Biochemist: The target is a bacterial DUF433 domain-containing protein: MLQEFLISRDQEVMGGTPVFAGTRVPVQALIEELMAGRSIHEFQEGYPRVETEQIIELLRRVSEMLETAHI

The starting antibody Fv, with heavy (HC) and light (LC) chains each numbered sequentially: VH: QVQLVQSGGEVKKPGASVKVSCKASGYTLTSGLLSWVRQAPGQGLEWMGWIHTRSGATKYAQKVQGRVSMTIDTHTSTANMELRSLRSDDTAVYYCAKPVYDKSTGTFTYGMDVWGQGTTVTVSS VL: DVVMTQSPLSLPVTLGQPASISCRSSQSLLLLGLPNLLSWFQQRPGQSPRRLIYKASDRSSGVPDRFSGSGSGTDFTLKISRVEAEDVGVYYCMQDLKYPFTFGGGTKVEIK

Predicted starting complex, target first:
């Protein structure tokens, strides 16, 4: 069950693309901005509906998943 | 000015439960992580967990996992923390803390910016 | 758990003189793309904690510029450039990068 806090997937929103819950902002947009060298602050200036806490928790969860995946 | 007003102090026996409330004065509880932190007499601060005020998602410190429940009542803009199976080492002042919305930047501040006044819970046999 | 170690435990200071408080984390607080999630709190006698600094160096709204934070990774410092009588209290650092969020043991600042 997807938590409403972090990520939602709704067919009515970009065909089910994962977005930050409560927004229409794709999680992929954060990844692309960071890959382009922009900061989290710069990302939020362009996507102000995404909460700072959602971004931080996403990165914590990614860090945890990489640790448990044993790559 | 944002204020968090907490319920009054309580005296409990071991094994009982306590519920501490935290209400935003003059504001609805805006979306964000509201944390609960406690401070035993003469000691430092200990994080207990957070609740995301819009979604109700929670994260608890492992030390209190299984004994704590955090909830939000959006109609009254009130956060509640219940601690069950109280022990004498649960005697502490309990605080709620949350970020605030900064109108000048259109963004939320981060972390434990505004704090409630504290609620003293005494567990004695 | 990330252990936050503060020094000194007690810091008697003379009014108008600088004060410096150290905080060291047992693990690096660097995580790709994030600022160091390290905050400083002041707790005056009989009061709730008040946040002074977040993200290692950003001052909270309404905090005087005599308070400054610095550091990265594992070593962090809070400085008070000119101590005033109202600065008496206990100061805590805290990390909120890794669960559980943890505080330092506190530094008591007193006027001598």
């Amino acid at each position: 069950m997807l938590q409403e806090f972090l990520i939602s997937r709704d067919q009515e929103v970009m065909g089910g693309t994962p977005v930050f819950a409560g927004t229409r902002v794709p999680v992929q947009a954060l990844i692309e901005e960071l890959m382009a060298g922009r900061s989290i602050h710069e990302f939020q200036e362009g996507y102000p509906r995404v909460e700072t806490e959602q971004i931080i928790e996403l990165l914590r969860r990614v860090s945890e998943m990489l640790e448990t995946a044993h790559i | 000015q944002v204020q968090l007003v907490q319920s009054g102090g309580e005296v409990k026996k071991p094994g009982a439960s306590v519920k501490v409330s935290c209400k935003a004065s003059g504001y609805t509880l805006t979306s964000g992580l509201l944390s609960w932190v406690r401070q035993a007499p003469g000691q430092g601060l200990e994080w207990m967990g957070w609740i995301h005020t819009r979604s109700g998602a929670t994260k608890y410190a492992q030390k209190v996992q299984g004994r704590v429940s955090m909830t939000i009542d959006t109609h009254t803009s009130t956060a509640n923390m219940e601690l069950r199976s109280l022990r004498s080492d649960d005697t502490a002042v309990y605080y709620c803390a949350k970020p605030v919305y900064d109108k000048s930047t259109g963004t939320f501040t981060y972390g434990m910016d505004v704090w409630g006044q504290g609620t003293t819970v005494t567990v004695s046999s | 758990d990330v252990v936050m170690t503060q020094s000194p435990l007690s810091l008697p200071v003379t009014l108008g003189q600088p004060a410096s408080i150290s905080c060291r984390s047992s693990q690096s607080l660097l995580l790709l793309g994030l600022p160091n999630l390290l905050s400083w709190f002041q707790q005056r006698p009989g009061q709730s904690p008040r946040r002074l600094i977040y993200k290692a160096s950003d001052r909270s709204s309404g905090v005087p510029d005599r308070f400054s934070g610095s550091g990265s990774g594992t070593d962090f410092t809070l400085k008070i450039s000119r101590v005033e009588a109202e600065d008496v209290g206990v100061y805590y650092c805290m990390q909120d990068l890794k669960y559980p969020f943890t505080f330092g043991g506190g530094t008591k600042v007193e006027i001598k």

Structural biologist: Every structure and binding verdict here is computed, not measured.

Biochemist: HC S55, in CDR-H2, rests against target F5. What happens to predicted binding with S to T at position 55?

Structural biologist: Nothing really, so serine stays. Threonine touches target Q3 instead, apparently an even trade.

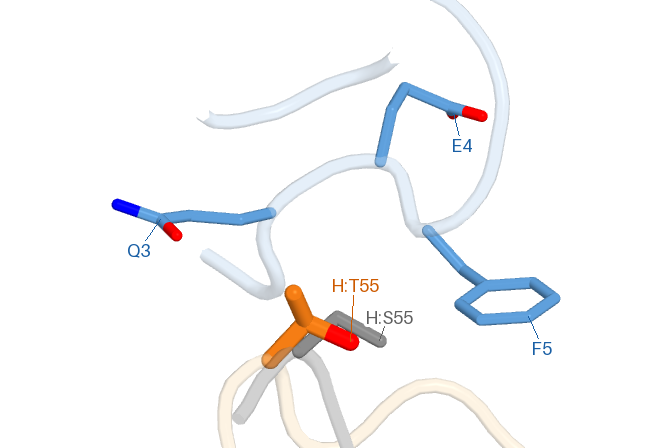
HC S55T near target Q3 and F5, with old side chains gray, new ones orange and target residues blue. Only one of the repeated predictions is pictured each time, with dashes for its possible hydrogen bonds; the text counts only contacts that most of the models share.

Biochemist: HC H52 contacts target F5 and hydrogen-bonds to E51. Can H to P at position 52 be considered beneficial?

Structural biologist: No, it is predicted to be detrimental. Proline cannot donate that bond and makes no lasting contact. HC S31 also loses target E51, and HC W50 loses F5.

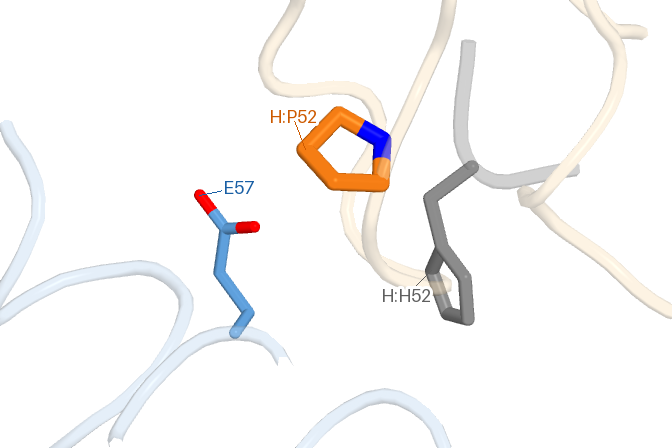
HC H52P near target E57, with the old binder overlaid on the new pose.

Biochemist: Back at the serine touching target F5, does S to R at HC position 55 improve the fit?

Structural biologist: No, predicted binding is about unchanged, so serine stays. Arginine reaches target F5 and A21 but finds no charged partner. The position seems tolerant.

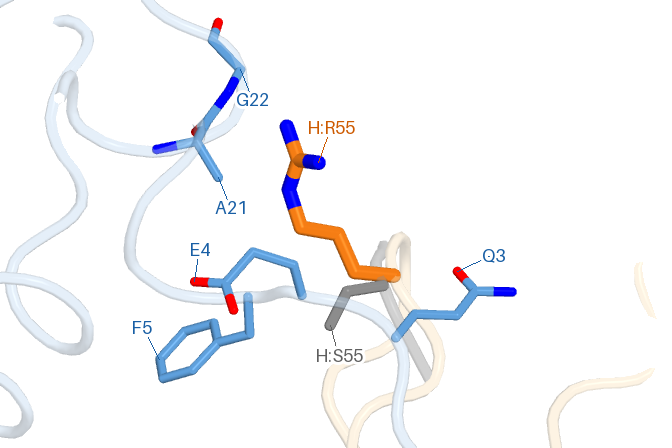
HC S55R near target F5 and A21.

Biochemist: HC Y110 contacts target E53 and I56, LC L32 grazes L59, and LC Y99 hydrogen-bonds to E57 and R60. Are Y to P at HC 110, L to W at LC 32 and Y to F at LC 99 likely to strengthen binding?

Structural biologist: No, they probably weaken it greatly. No reliable pose emerges. Losing a ring at 110 or a hydroxyl at 99 could hurt, but the swaps cannot be separated.

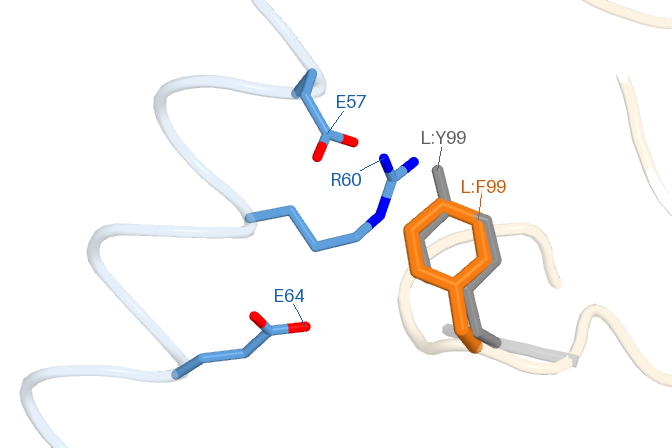
LC Y99F near target E57 and R60.

Biochemist: LC L34 touches target I40, I56 and L59, while LC Y99 and F101 meet R60. True or false: L to D at position 34, Y to N at 99 and F to L at 101 would favor binding.

Structural biologist: False; they are predicted to disfavor it, and the pose is uncertain. Placing a charge against hydrophobic residues and removing aromatic rings are both plausible costs.

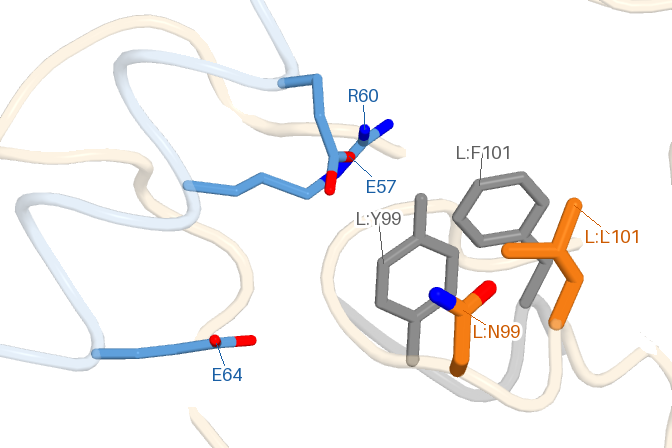
LC Y99N and F101L near target E57 and R60.

Biochemist: In CDR-H3, HC F108 brushes target T52, and HC Y110 contacts E53 and I56. What happens with F to I at position 108 and Y to F at 110?

Structural biologist: Predicted binding improves, making this the working design. HC I108 has no stable contact, HC F110 meets target T52 and I56, and LC L32 settles against L59. A less polar ring may suit that surface, though either swap could be responsible.

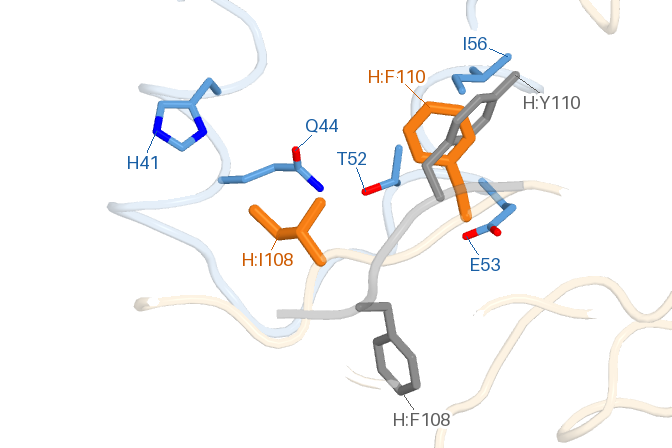
HC F108I and Y110F near target T52, E53 and I56.

Biochemist: HC H52 engages target F5 and E51, while HC I108 is free. Are H to N at position 52 and I to V at 108 beneficial?

Structural biologist: No, they are predicted to be highly detrimental, with no trustworthy pose. As with proline, losing histidine's combination of ring and hydrogen bonding may matter, but valine could contribute.

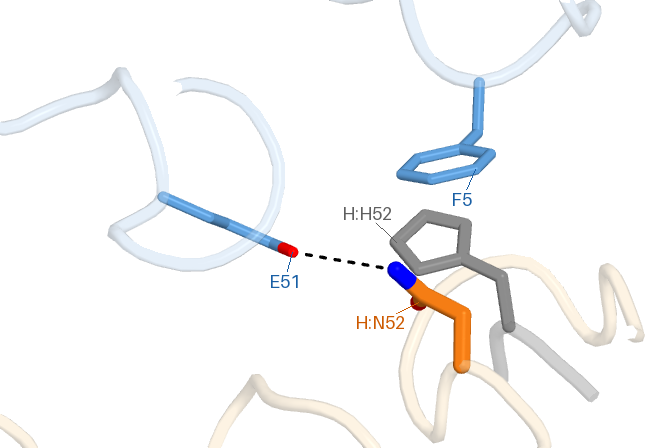
HC H52N near target F5 and E51.

Biochemist: LC L31 touches target S63, LC P35 has no regular partner, and LC K98 skims E67. Do L to A at position 31, P to L at 35 and K to R at 98 improve complementarity?

Structural biologist: Yes, predicted binding improves, and all three enter the working design. LC A31 loses contact and LC L35 grazes target I40, I56 and L59. LC R98 hydrogen-bonds to target S63 and forms a salt bridge with E67. Arginine's reach may outweigh some lost bonds to target R60, but its effect is not isolated.

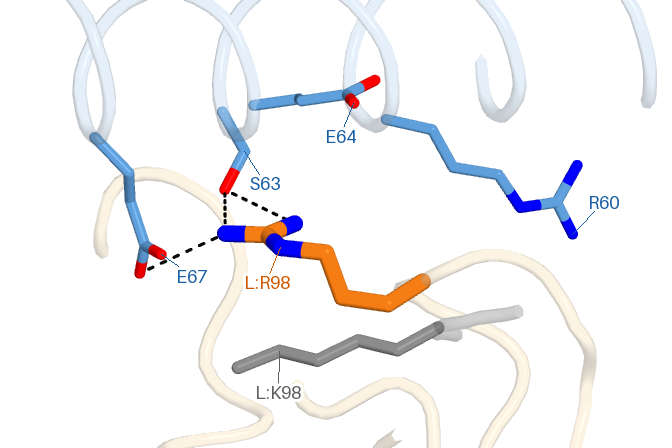
LC K98R near target S63 and E67.

Biochemist: LC N36, in CDR-L1, makes no lasting contact. Is N to E at position 36 likely to strengthen binding?

Structural biologist: No, it is probably neutral, so asparagine stays. Glutamate finds no partner either.

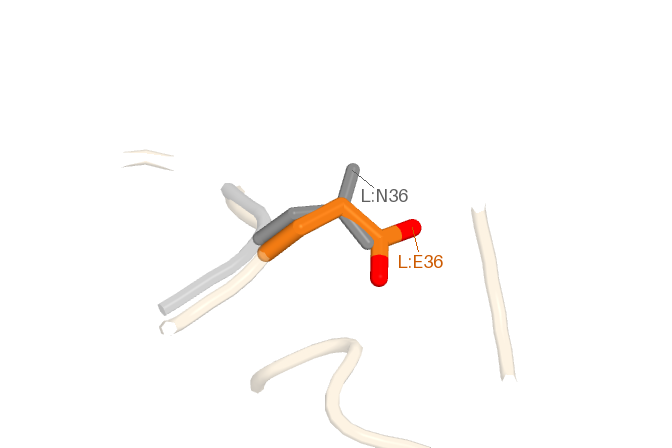
LC N36E, with no target residue close enough to draw.

Biochemist: HC L33 contacts target F5 and E53, and HC A57 brushes Q3 and F5. True or false: L to W at position 33 and A to Q at 57 would favor binding.

Structural biologist: False; predicted binding falls sharply. Tryptophan keeps leucine's partners, and glutamine reaches target E4 and the F5 backbone. But HC W50 trades target F5 for R60, suggesting crowding.

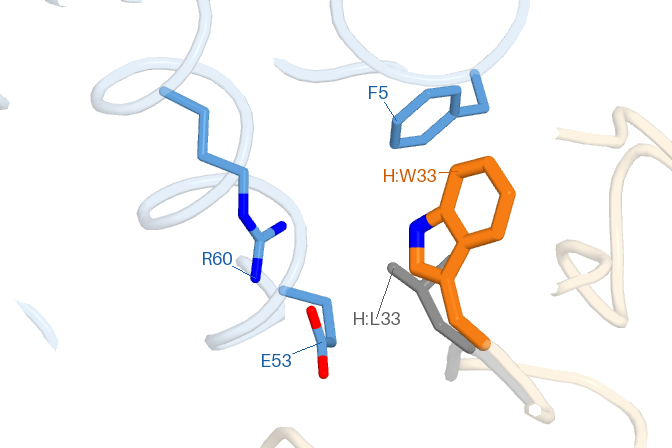
HC L33W near target F5, E53 and R60.

Biochemist: HC F110 touches target T52, E53 and I56. LC D96 binds R60 through its backbone and a salt bridge. What happens with F to Y at HC 110 and D to G at LC 96?

Structural biologist: Predicted binding weakens. Tyrosine keeps the same partners, while glycine retains only the backbone bond. The missing salt bridge is a plausible cause, though the added hydroxyl may also count.

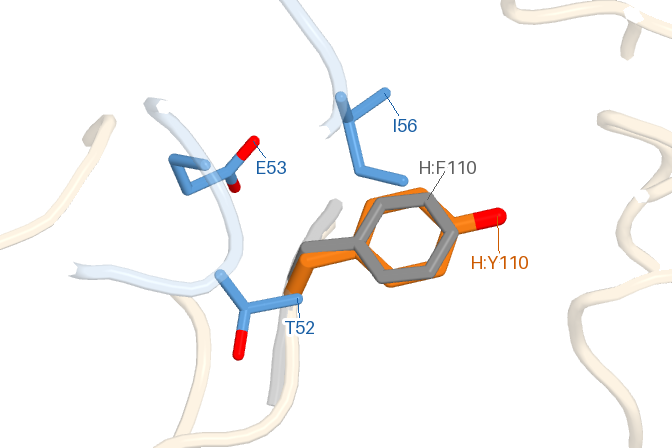
HC F110Y near target T52, E53 and I56.

Biochemist: LC A31 has no steady partner. Is A to L at position 31 beneficial?

Structural biologist: Yes, it is predicted to be, and the working design regains its original leucine. This now reaches target L59, a natural hydrophobic match. HC Y101 also gains target T52 and a hydrogen bond to E53. The earlier gain therefore probably came despite the alanine.

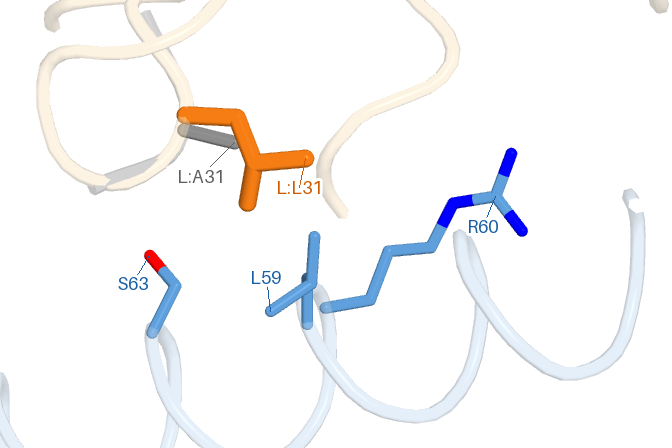
LC A31L near target L59 and S63.

Biochemist: HC L33 now touches only target E53. Does L to W at position 33 alone improve the fit?

Structural biologist: No, predicted binding worsens greatly. Tryptophan adds target F5, but HC W50 again loses it, and HC Y101 loses T52 and its E53 bond. The bulky ring seems to displace useful neighbors even without the glutamine.

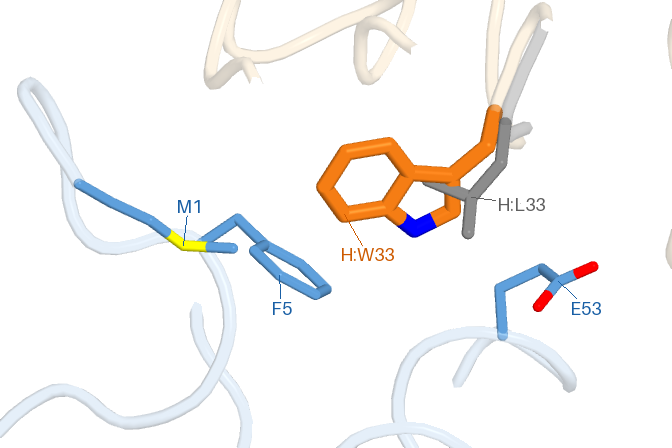
HC L33W near target F5 and E53.

Biochemist: HC F110 lies against target T52 and I56. Is F to V at position 110 likely to strengthen binding?

Structural biologist: No, it probably weakens it. Valine touches target T52 and E53 but misses I56, and HC Y101 disengages. Spanning this patch seems to need a larger side chain.

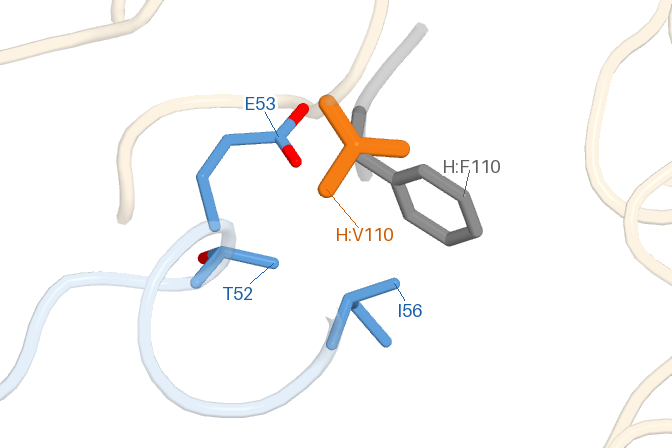
HC F110V near target T52, E53 and I56.

Biochemist: HC G32 skims target E51 and E53. LC Y99 contacts R60 and hydrogen-bonds to E57. True or false: G to R at HC 32 and Y to L at LC 99 would favor binding.

Structural biologist: False; predicted binding drops steeply. Arginine merely grazes target E51, leucine loses tyrosine's contacts, and HC R54 loses its salt bridge to E51. Either swap could be responsible.

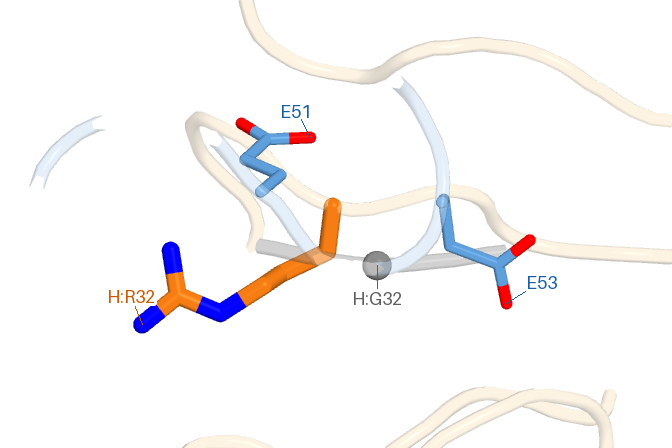
HC G32R near target E51 and E53.

Biochemist: Which design comes out best?

Structural biologist: The one carrying HC F108I and Y110F with LC P35L and K98R. It has a confidently modelled interface and far better predicted binding than the start: VH: QVQLVQSGGEVKKPGASVKVSCKASGYTLTSGLLSWVRQAPGQGLEWMGWIHTRSGATKYAQKVQGRVSMTIDTHTSTANMELRSLRSDDTAVYYCAKPVYDKSTGTITFGMDVWGQGTTVTVSS VL: DVVMTQSPLSLPVTLGQPASISCRSSQSLLLLGLLNLLSWFQQRPGQSPRRLIYKASDRSSGVPDRFSGSGSGTDFTLKISRVEAEDVGVYYCMQDLRYPFTFGGGTKVEIK

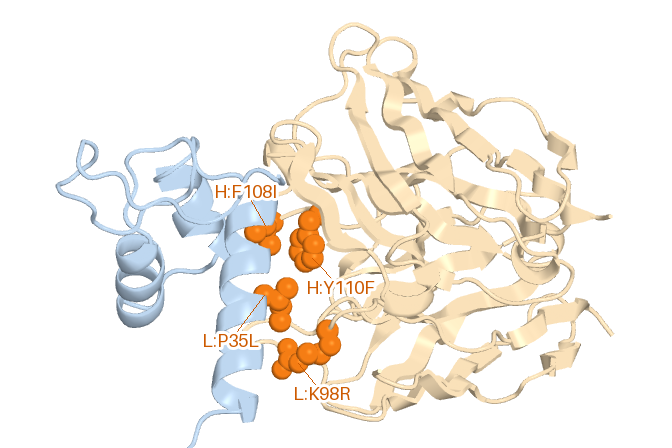
The final complex, with the target pale blue, the binder pale orange and changed side chains as orange spheres.

Biochemist: What does this target want from a binder?

Structural biologist: The predictions favor hydrophobic cover for its helices: HC F110 over target T52 and I56, HC I108 by I40 and H41, and LC L31 and L32 against L59. Target F5 takes the rings of HC W50 and H52.

They also favor polar partners for its charges: HC S31, H52 and R54 for target E51, HC Y101 for E53, LC Y99 for E57, LC D96 for R60 and LC R98 for E67.

HC 55 and LC 36 tolerate the swaps tried. The predictions disfavor tryptophan at HC 33, valine at HC 110, alanine at LC 31 and replacing HC H52. Every design lacking LC Y99 also fares worse, though always alongside other swaps.